# Tuning a nanobody against a DUF493 protein

Our target was a DUF493 domain-containing protein from Acidobacteriota: MTTCPRPEQTFPQRVPFKIIGRGADMDPAAMAALIQTHLGPQPEADRAHGTAAKGAYTSYTFWVTLPHADAEAPLRAALQGLPGVVMQL

Our starting binder was this nanobody: QLQLQESGPGLVKPSETLSLTCTVSGGSISSGGYVWGWIRQPPGKGLEWIGHILYSGYTNYNPSLENRVTISVDTSKNQFSLKLSSVTAADTAVYYCARIDVVYMKTTHRGQGTLVTVSS

Co-folded model of the target and the binder:
């Protein structure tokens, strides 16, 4: 394992997270709290979320600011554990 | 200009593992706001979503395939890959890799596709 590290991706990085699942079981306030727990306070412009529904499914879109490459995977895992969450983008 | 290109064997024997690689050029697989997916179209049928991966390694799979599918990413090579185990003739299809915009849930770019035939 002698390969030089690749150039780091640009961070902090503002990215959209889309959380999809059964609307009756999901709570976007819990998602926002989890995002704040993992990433710290989010900029005021990003504290809201988009919502769309299709049948029994609902999606929530959060813009999050990732401080480092390692921050995403633990947050994704935590979000996946929330009630009703089926899929993320 | 972003391009996606599938590569891998076009013929796979039943019970073996189908393995494809998508090479991304003209852009970075690590670009935020996108996920990287595999879709397929069996002959005479509609498109079927196989799964997608984020550059971080987080995956989602079609439940009908999830026990046989693995999608992986290699950001250093700007590539992501598909492995589908225990194939049968039903897995014969044109396979496409794709970049999907997270906000609009829409394919922005798709490879030209590669036919994989499962045959004895």
């Amino acid at each position: 394992m002698t390969t030089c590290p690749r150039p780091e991706q640009t961070f902090p990085q503002r990215v959209p997270f889309k959380i999809i699942g059964r609307g009756a079981d999901m709570d976007p306030a819990a998602m926002a709290a989890l995002i704040q727990t993992h990433l710290g306070p989010q900029p005021e412009a990003d504290r809201a979320h988009g919502t769309a529904a299709k049948g029994a499914y609902t999606s929530y879109t959060f813009w999050v600011t990732l401080p480092h490459a390692d921050a995403e995977a633990p947050l994704r895992a935590a979000l996946q554990g929330l009630p009703g969450v089926v899929m993320q983008l | 200009q972003l391009q996606l290109q599938e590569s891998g064997p076009g013929l796979v024997k039943p019970s073996e593992t189908l393995s494809l690689t998508c090479t991304v050029s003209g852009g970075s697989i690590s670009s935020g706001g996108y996920v990287w997916g595999w879709i397929r179209q069996p002959p005479g049928k509609g498109l079927e979503w196989i799964g997608h991966i984020l550059y971080s390694g987080y995956t989602n799979y079609n439940p009908s395939l999830e026990n046989r599918v693995t999608i992986s990413v290699d950001t250093s090579k700007n590539q992501f890959s598909l492995k589908l185990s225990s194939v049968t003739a039903a897995d014969t299809a044109v396979y496409y890799c794709a970049r999907i915009d997270v906000v609009y849930m829409k394919t922005t770019h798709r490879g030209q596709g590669t036919l994989v035939t499962v045959s004895s």

The site on the target combined strand residues (V15 to K18, I20, W63 and V86 to L89) with a helical face (E72, R76 and Q80) and the loop residue Q9. Every structure and effect you will see came from prediction, not measurement.

Numbering runs sequentially along each chain, with no antibody scheme, and residues belong to the binder unless I assign them to the target. Each mutant was made from, and compared with, the best design so far, which I'll call the baseline.

## Y55P

We began in CDR2, where proline replaced Y55, a residue that lay against target Q9 and hydrogen-bonded to target E72. For this mutant, predicted affinity held about steady, and the baseline stayed. P55 made no lasting target contact, so the tyrosine's interactions were apparently dispensable.

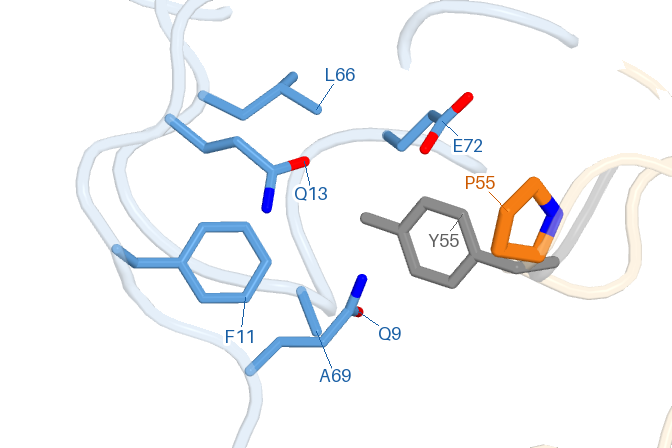
Y55P near target Q9, F11 and E72, with the old side chain gray, the new one orange and target residues blue. Dashes in these pictures mark polar contacts in a single prediction; the text follows the consensus of the predictions, so the two can differ.

## Y58D

Y58, also in CDR2, rested on target R76 and Q88 and hydrogen-bonded to target Q80 and Q88. When aspartate went in, predicted affinity fell sharply, and the mutation was dropped. The binder could no longer be placed reliably. You might expect an acid to suit the nearby arginine, but charge probably could not replace the ring's broad surface.

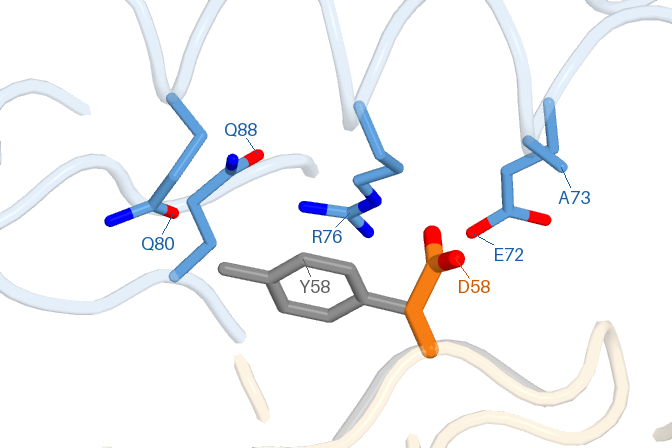
Y58D laid onto the earlier design's pose, near target R76, Q80 and Q88.

## Y58T

Threonine then replaced the same tyrosine beside target R76, Q80 and Q88. The computed verdict was much weaker binding than the baseline, so Y58 stayed. Again no dependable pose emerged. A hydroxyl on a short side chain seemed a poor substitute for the ring's reach.

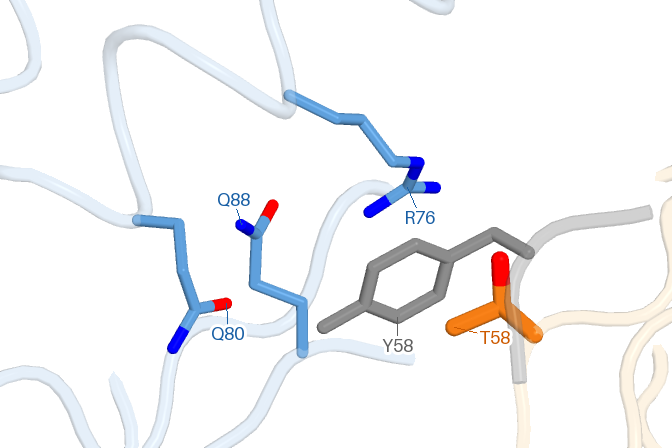
Y58T with target R76, Q80 and Q88.

## V35W and Y58N

Here tryptophan replaced V35, which touched target L89 from CDR1, and asparagine replaced Y58 against target R76, Q80 and Q88. This mutant was predicted to be a far worse binder than the baseline and was discarded. Its placement was uncertain. Losing the ring could have sufficed, so we cannot judge the tryptophan separately.

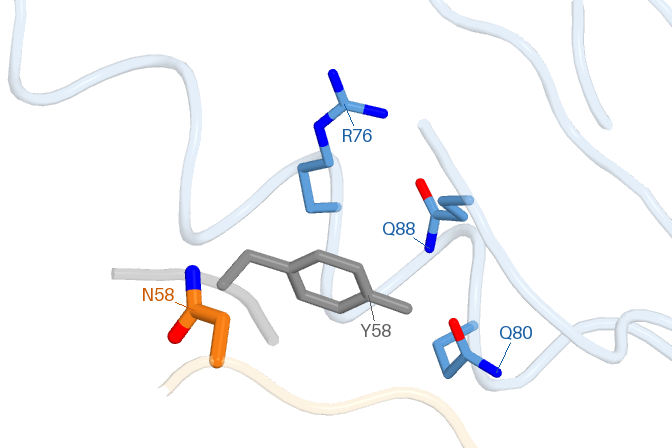
Y58N with target R76, Q80 and Q88.

## L54V

L54 in CDR2 leaned on target R76, and valine shortened it by one carbon. For this mutant, predicted affinity improved, making it the new baseline. V54 still met target R76, while nearby H52 gained contact with target L89. Perhaps the smaller side chain let CDR2 settle closer to the strand.

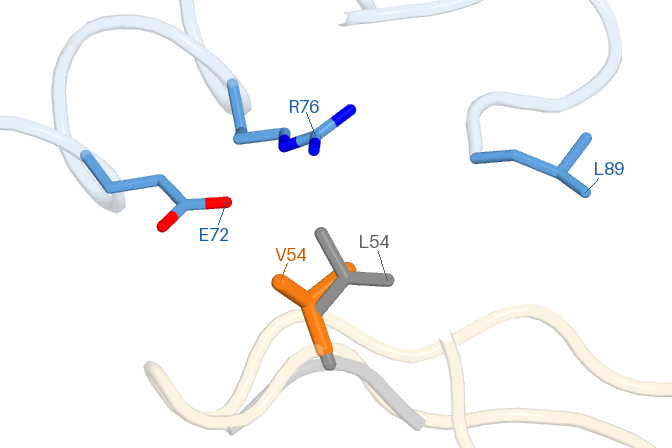
L54V with target E72, R76 and L89.

## V54L and T107I

This pair restored leucine against target R76 and put isoleucine at T107, a CDR3 residue without a stable target contact. With both in the binder, modelled affinity fell, and neither was kept. L54 touched target R76, and I107 found no steady partner. Undoing the valine's benefit could explain the decline, leaving the effect of T107I unknown.

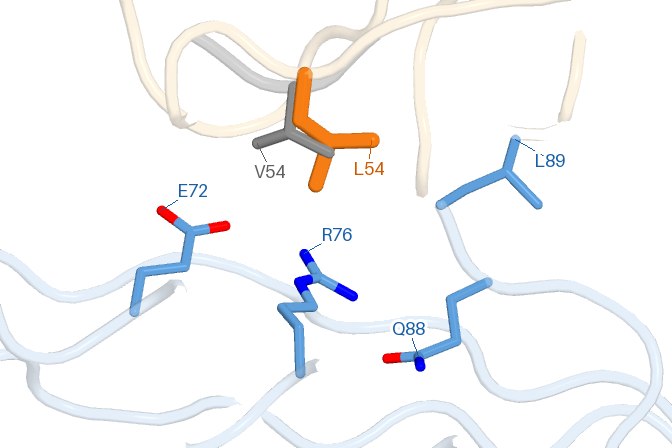
V54L with target E72, R76, Q88 and L89.

## G33T and N60Y

G33 in CDR1, which grazed target V15 and P16, became threonine. N60 in CDR2, which lay on target M87 and hydrogen-bonded to the backbone of target Q88, became tyrosine. The prediction was greatly weakened binding, so the baseline stood. There was no trustworthy pose to inspect. Either larger residue might have crowded the strands, and tyrosine may have broken the backbone bond.

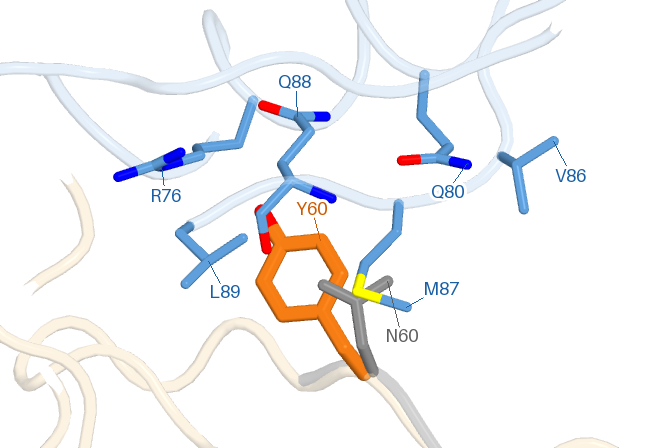
N60Y laid onto the earlier design's pose, near target M87, Q88 and L89.

## S30T and I100T

Threonine replaced both S30 in CDR1, which had no persistent target contact in this baseline, and I100 in CDR3, which brushed target L89. The mutant was a worse predicted binder than the baseline and was set aside. T30 skimmed target E8, Q9 and Q13, T100 held no contact, and Y58 lost its hydrogen bond to target Q88. Less hydrophobic bulk at position 100 may have loosened the interface, though neither mutation was tested alone.

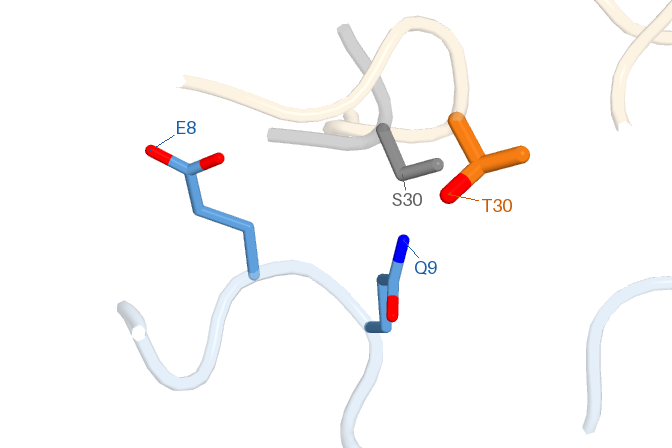
S30T with target E8 and Q9.

## S30N

S30, still without a regular partner on the target, next became asparagine. For this mutant, computed affinity hardly moved, and serine stayed. N30 reached target Q9, but contact with that loop seemed to be worth little.

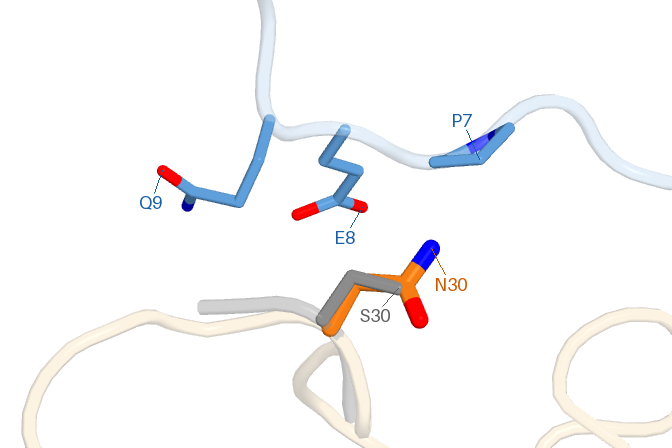
S30N with target P7, E8 and Q9.

## S31T and Y55P

Threonine replaced S31, a CDR1 residue with no sustained target contact, and proline replaced Y55, which by now only grazed target F11, A69 and E72. When both went in, predicted affinity rose, and the pair joined the baseline.

Neither new residue held a target contact, so contacts did not explain the gain. Both restrict the backbone and might have helped shape their loops. Y55P alone had been neutral, but that was before L54V, so we cannot credit either mutation.

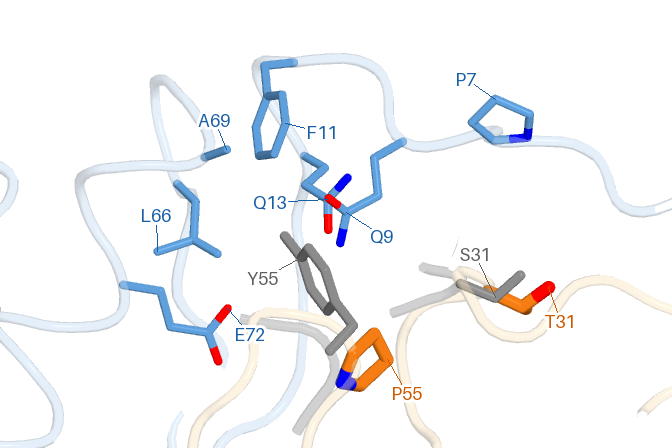
Y55P and S31T with target Q9, F11, A69 and E72.

## S28N

Asparagine took the place of S28 in CDR1, which had no settled contact with the target. The computed call was essentially unchanged binding, and the baseline remained. N28 brushed target R6 and P7, probably too lightly to matter.

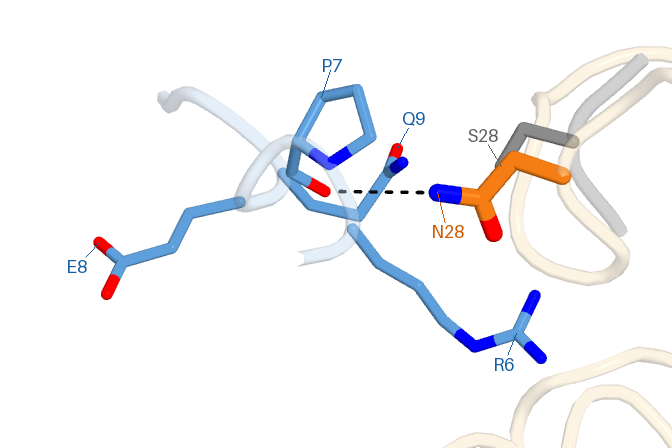
S28N with target R6, P7, E8 and Q9.

## S30V

In this baseline S30 rested against target Q9, and here it became valine. The mutant was predicted to be about as good a binder as the baseline and was not carried forward. V30 kept that contact and added a backbone hydrogen bond to target Q9. At a likely exposed edge, such a bond may merely replace one to water.

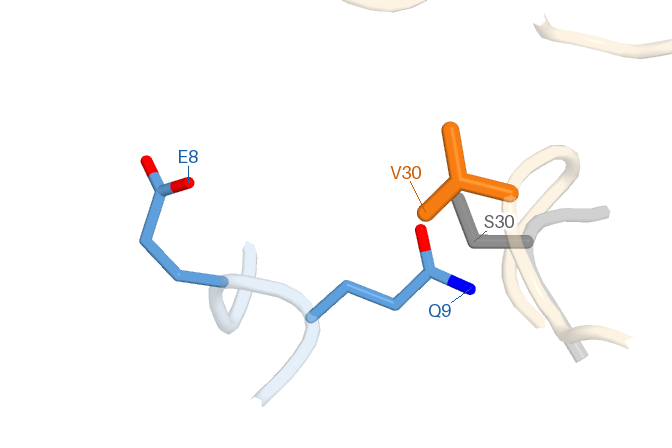
S30V with target E8 and Q9.

## V102A

Over in CDR3, V102 sat against target P16 and L89 and was trimmed to alanine. For this mutant, predicted affinity declined steeply, so valine stayed. No reliable pose was found. My reading is that valine's two methyl groups filled a hydrophobic space that alanine could not.

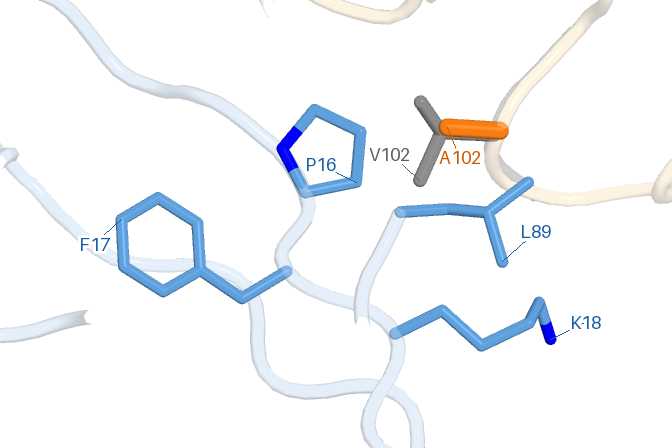
V102A with target P16, F17, K18 and L89.

## V103W

Its neighbour V103 touched target P16 and W63 and made a backbone hydrogen bond to target K18. When tryptophan went in, modelled affinity dropped a long way, and the baseline stood.

Yet W103 kept those interactions and reached target T61, while Y58 gained packing against target Q80. The contacts did not account for the loss, though the bulky ring may have strained the fit. Notice that touching more of the target did not mean a better prediction.

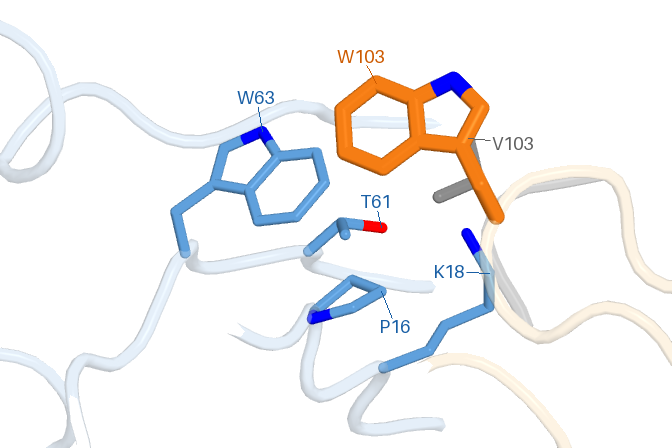
V103W with target P16, K18, T61 and W63.

## Y58F

Y58 still lay on target R76 and Q88, with hydrogen bonds to target Q80 and Q88. Phenylalanine removed only its hydroxyl. The predicted verdict was improved binding, and this mutant became the baseline.

F58 gave up the hydrogen bonds and nestled against target R76, Q80 and Q88. Together with the aspartate and threonine mutants, this suggested that the ring was what mattered. Arginine and glutamine offer methylenes and flat end groups for a ring to lie on, and the hydroxyl may not have repaid the cost of shedding water.

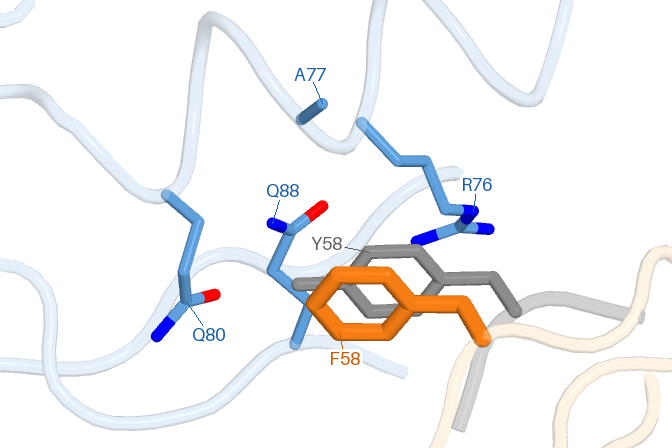
Y58F with target R76, A77, Q80 and Q88.

## F58Y and V102I

F58, against target R76, Q80 and Q88, went back to tyrosine, while V102, against target P16 and L89, grew to isoleucine. This mutant was computed to be a much worse binder than the baseline and was dropped.

Y58 recovered its hydrogen bonds, and I102 kept valine's partners. S56 gained a hydrogen bond to target E72, but H52 lost contact with target L89. The reversion probably cost something, and the size of the fall hinted that isoleucine also fitted poorly, although it was never tried alone.

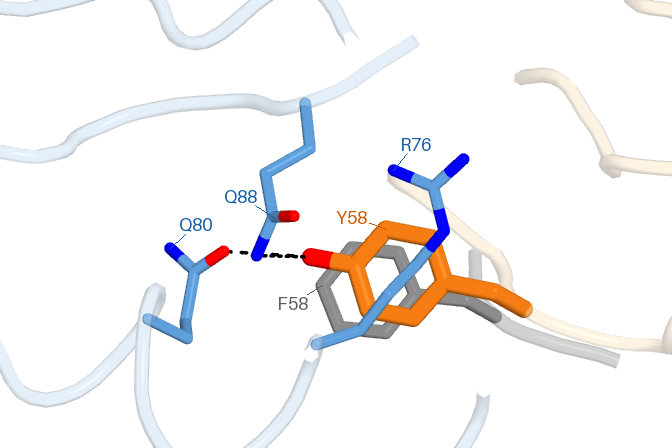
F58Y with target R76, Q80 and Q88.

## I100M

I100, only lightly touching target L89, became methionine. For this mutant, expected affinity declined, and isoleucine stayed. M100 made fuller contact with target L89, and S56 hydrogen-bonded to target E72, so the contacts offered no explanation. Possibly the branched isoleucine supported CDR3 better than a flexible chain did.

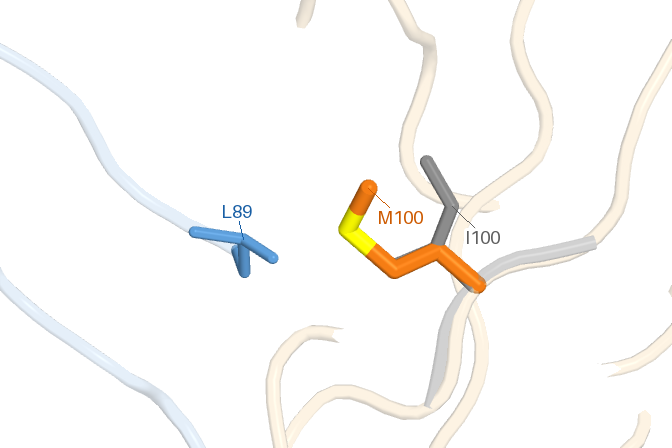
I100M with target L89.

## S30R

Arginine replaced S30, which lay against target Q9. With it in the binder, predicted affinity held roughly level, and the baseline was retained. R30 lay along target E8 and formed a salt bridge with it. Exposure to water and the cost of ordering a long side chain may have cancelled any benefit.

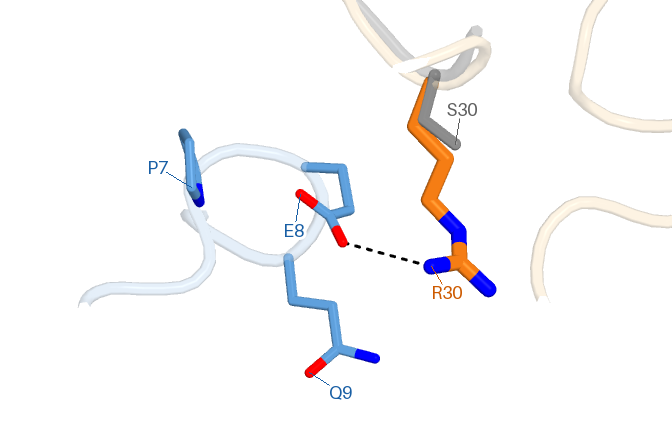
S30R with target P7, E8 and Q9.

## S31T, L54V, Y55P and Y58F together

The best design carried these four mutations: QLQLQESGPGLVKPSETLSLTCTVSGGSISTGGYVWGWIRQPPGKGLEWIGHIVPSGFTNYNPSLENRVTISVDTSKNQFSLKLSSVTAADTAVYYCARIDVVYMKTTHRGQGTLVTVSS

It was predicted to bind far better than the starting nanobody, and its interface was modelled with confidence.

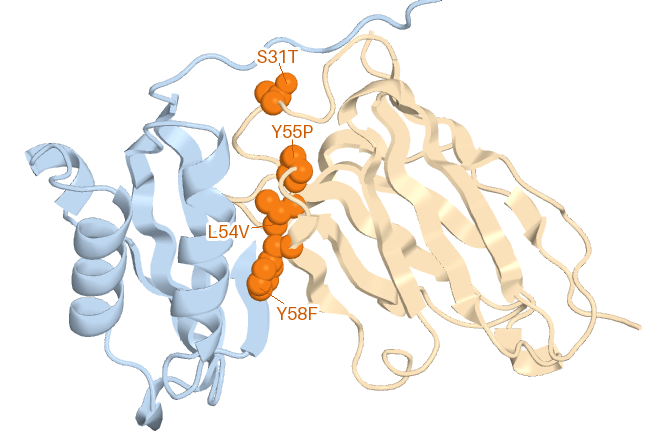
The whole final complex, with the target pale blue, the binder pale orange and the side chains from S31T, L54V, Y55P and Y58F as orange spheres.

So what did this target want? Along its helix, the predictions favored an aromatic ring at binder position 58, preferably phenylalanine, and a compact valine at 54, both against target R76. Along its strands, they favored valines at binder positions 102 and 103, around target P16, L89 and W63. They also preferred isoleucine at 100 and the pairing of T31 with P55, perhaps for loop shape.

The rest of the modelled interface relied on H52 and N60 bonding to the backbone of target Q88, with W49 on target M87, V35 on target L89, S56 on target E72, and M105 on target K18 and I20. None was varied alone, so their ideal side chains remained open.

The predictions argued against short polar residues at 58, shrinking V102, or a bulky ring at 103, and they gave little reward for reaching toward the target's loop from positions 28 and 30. What they favored was close packing on the helix and strands, with side chains sized to fit.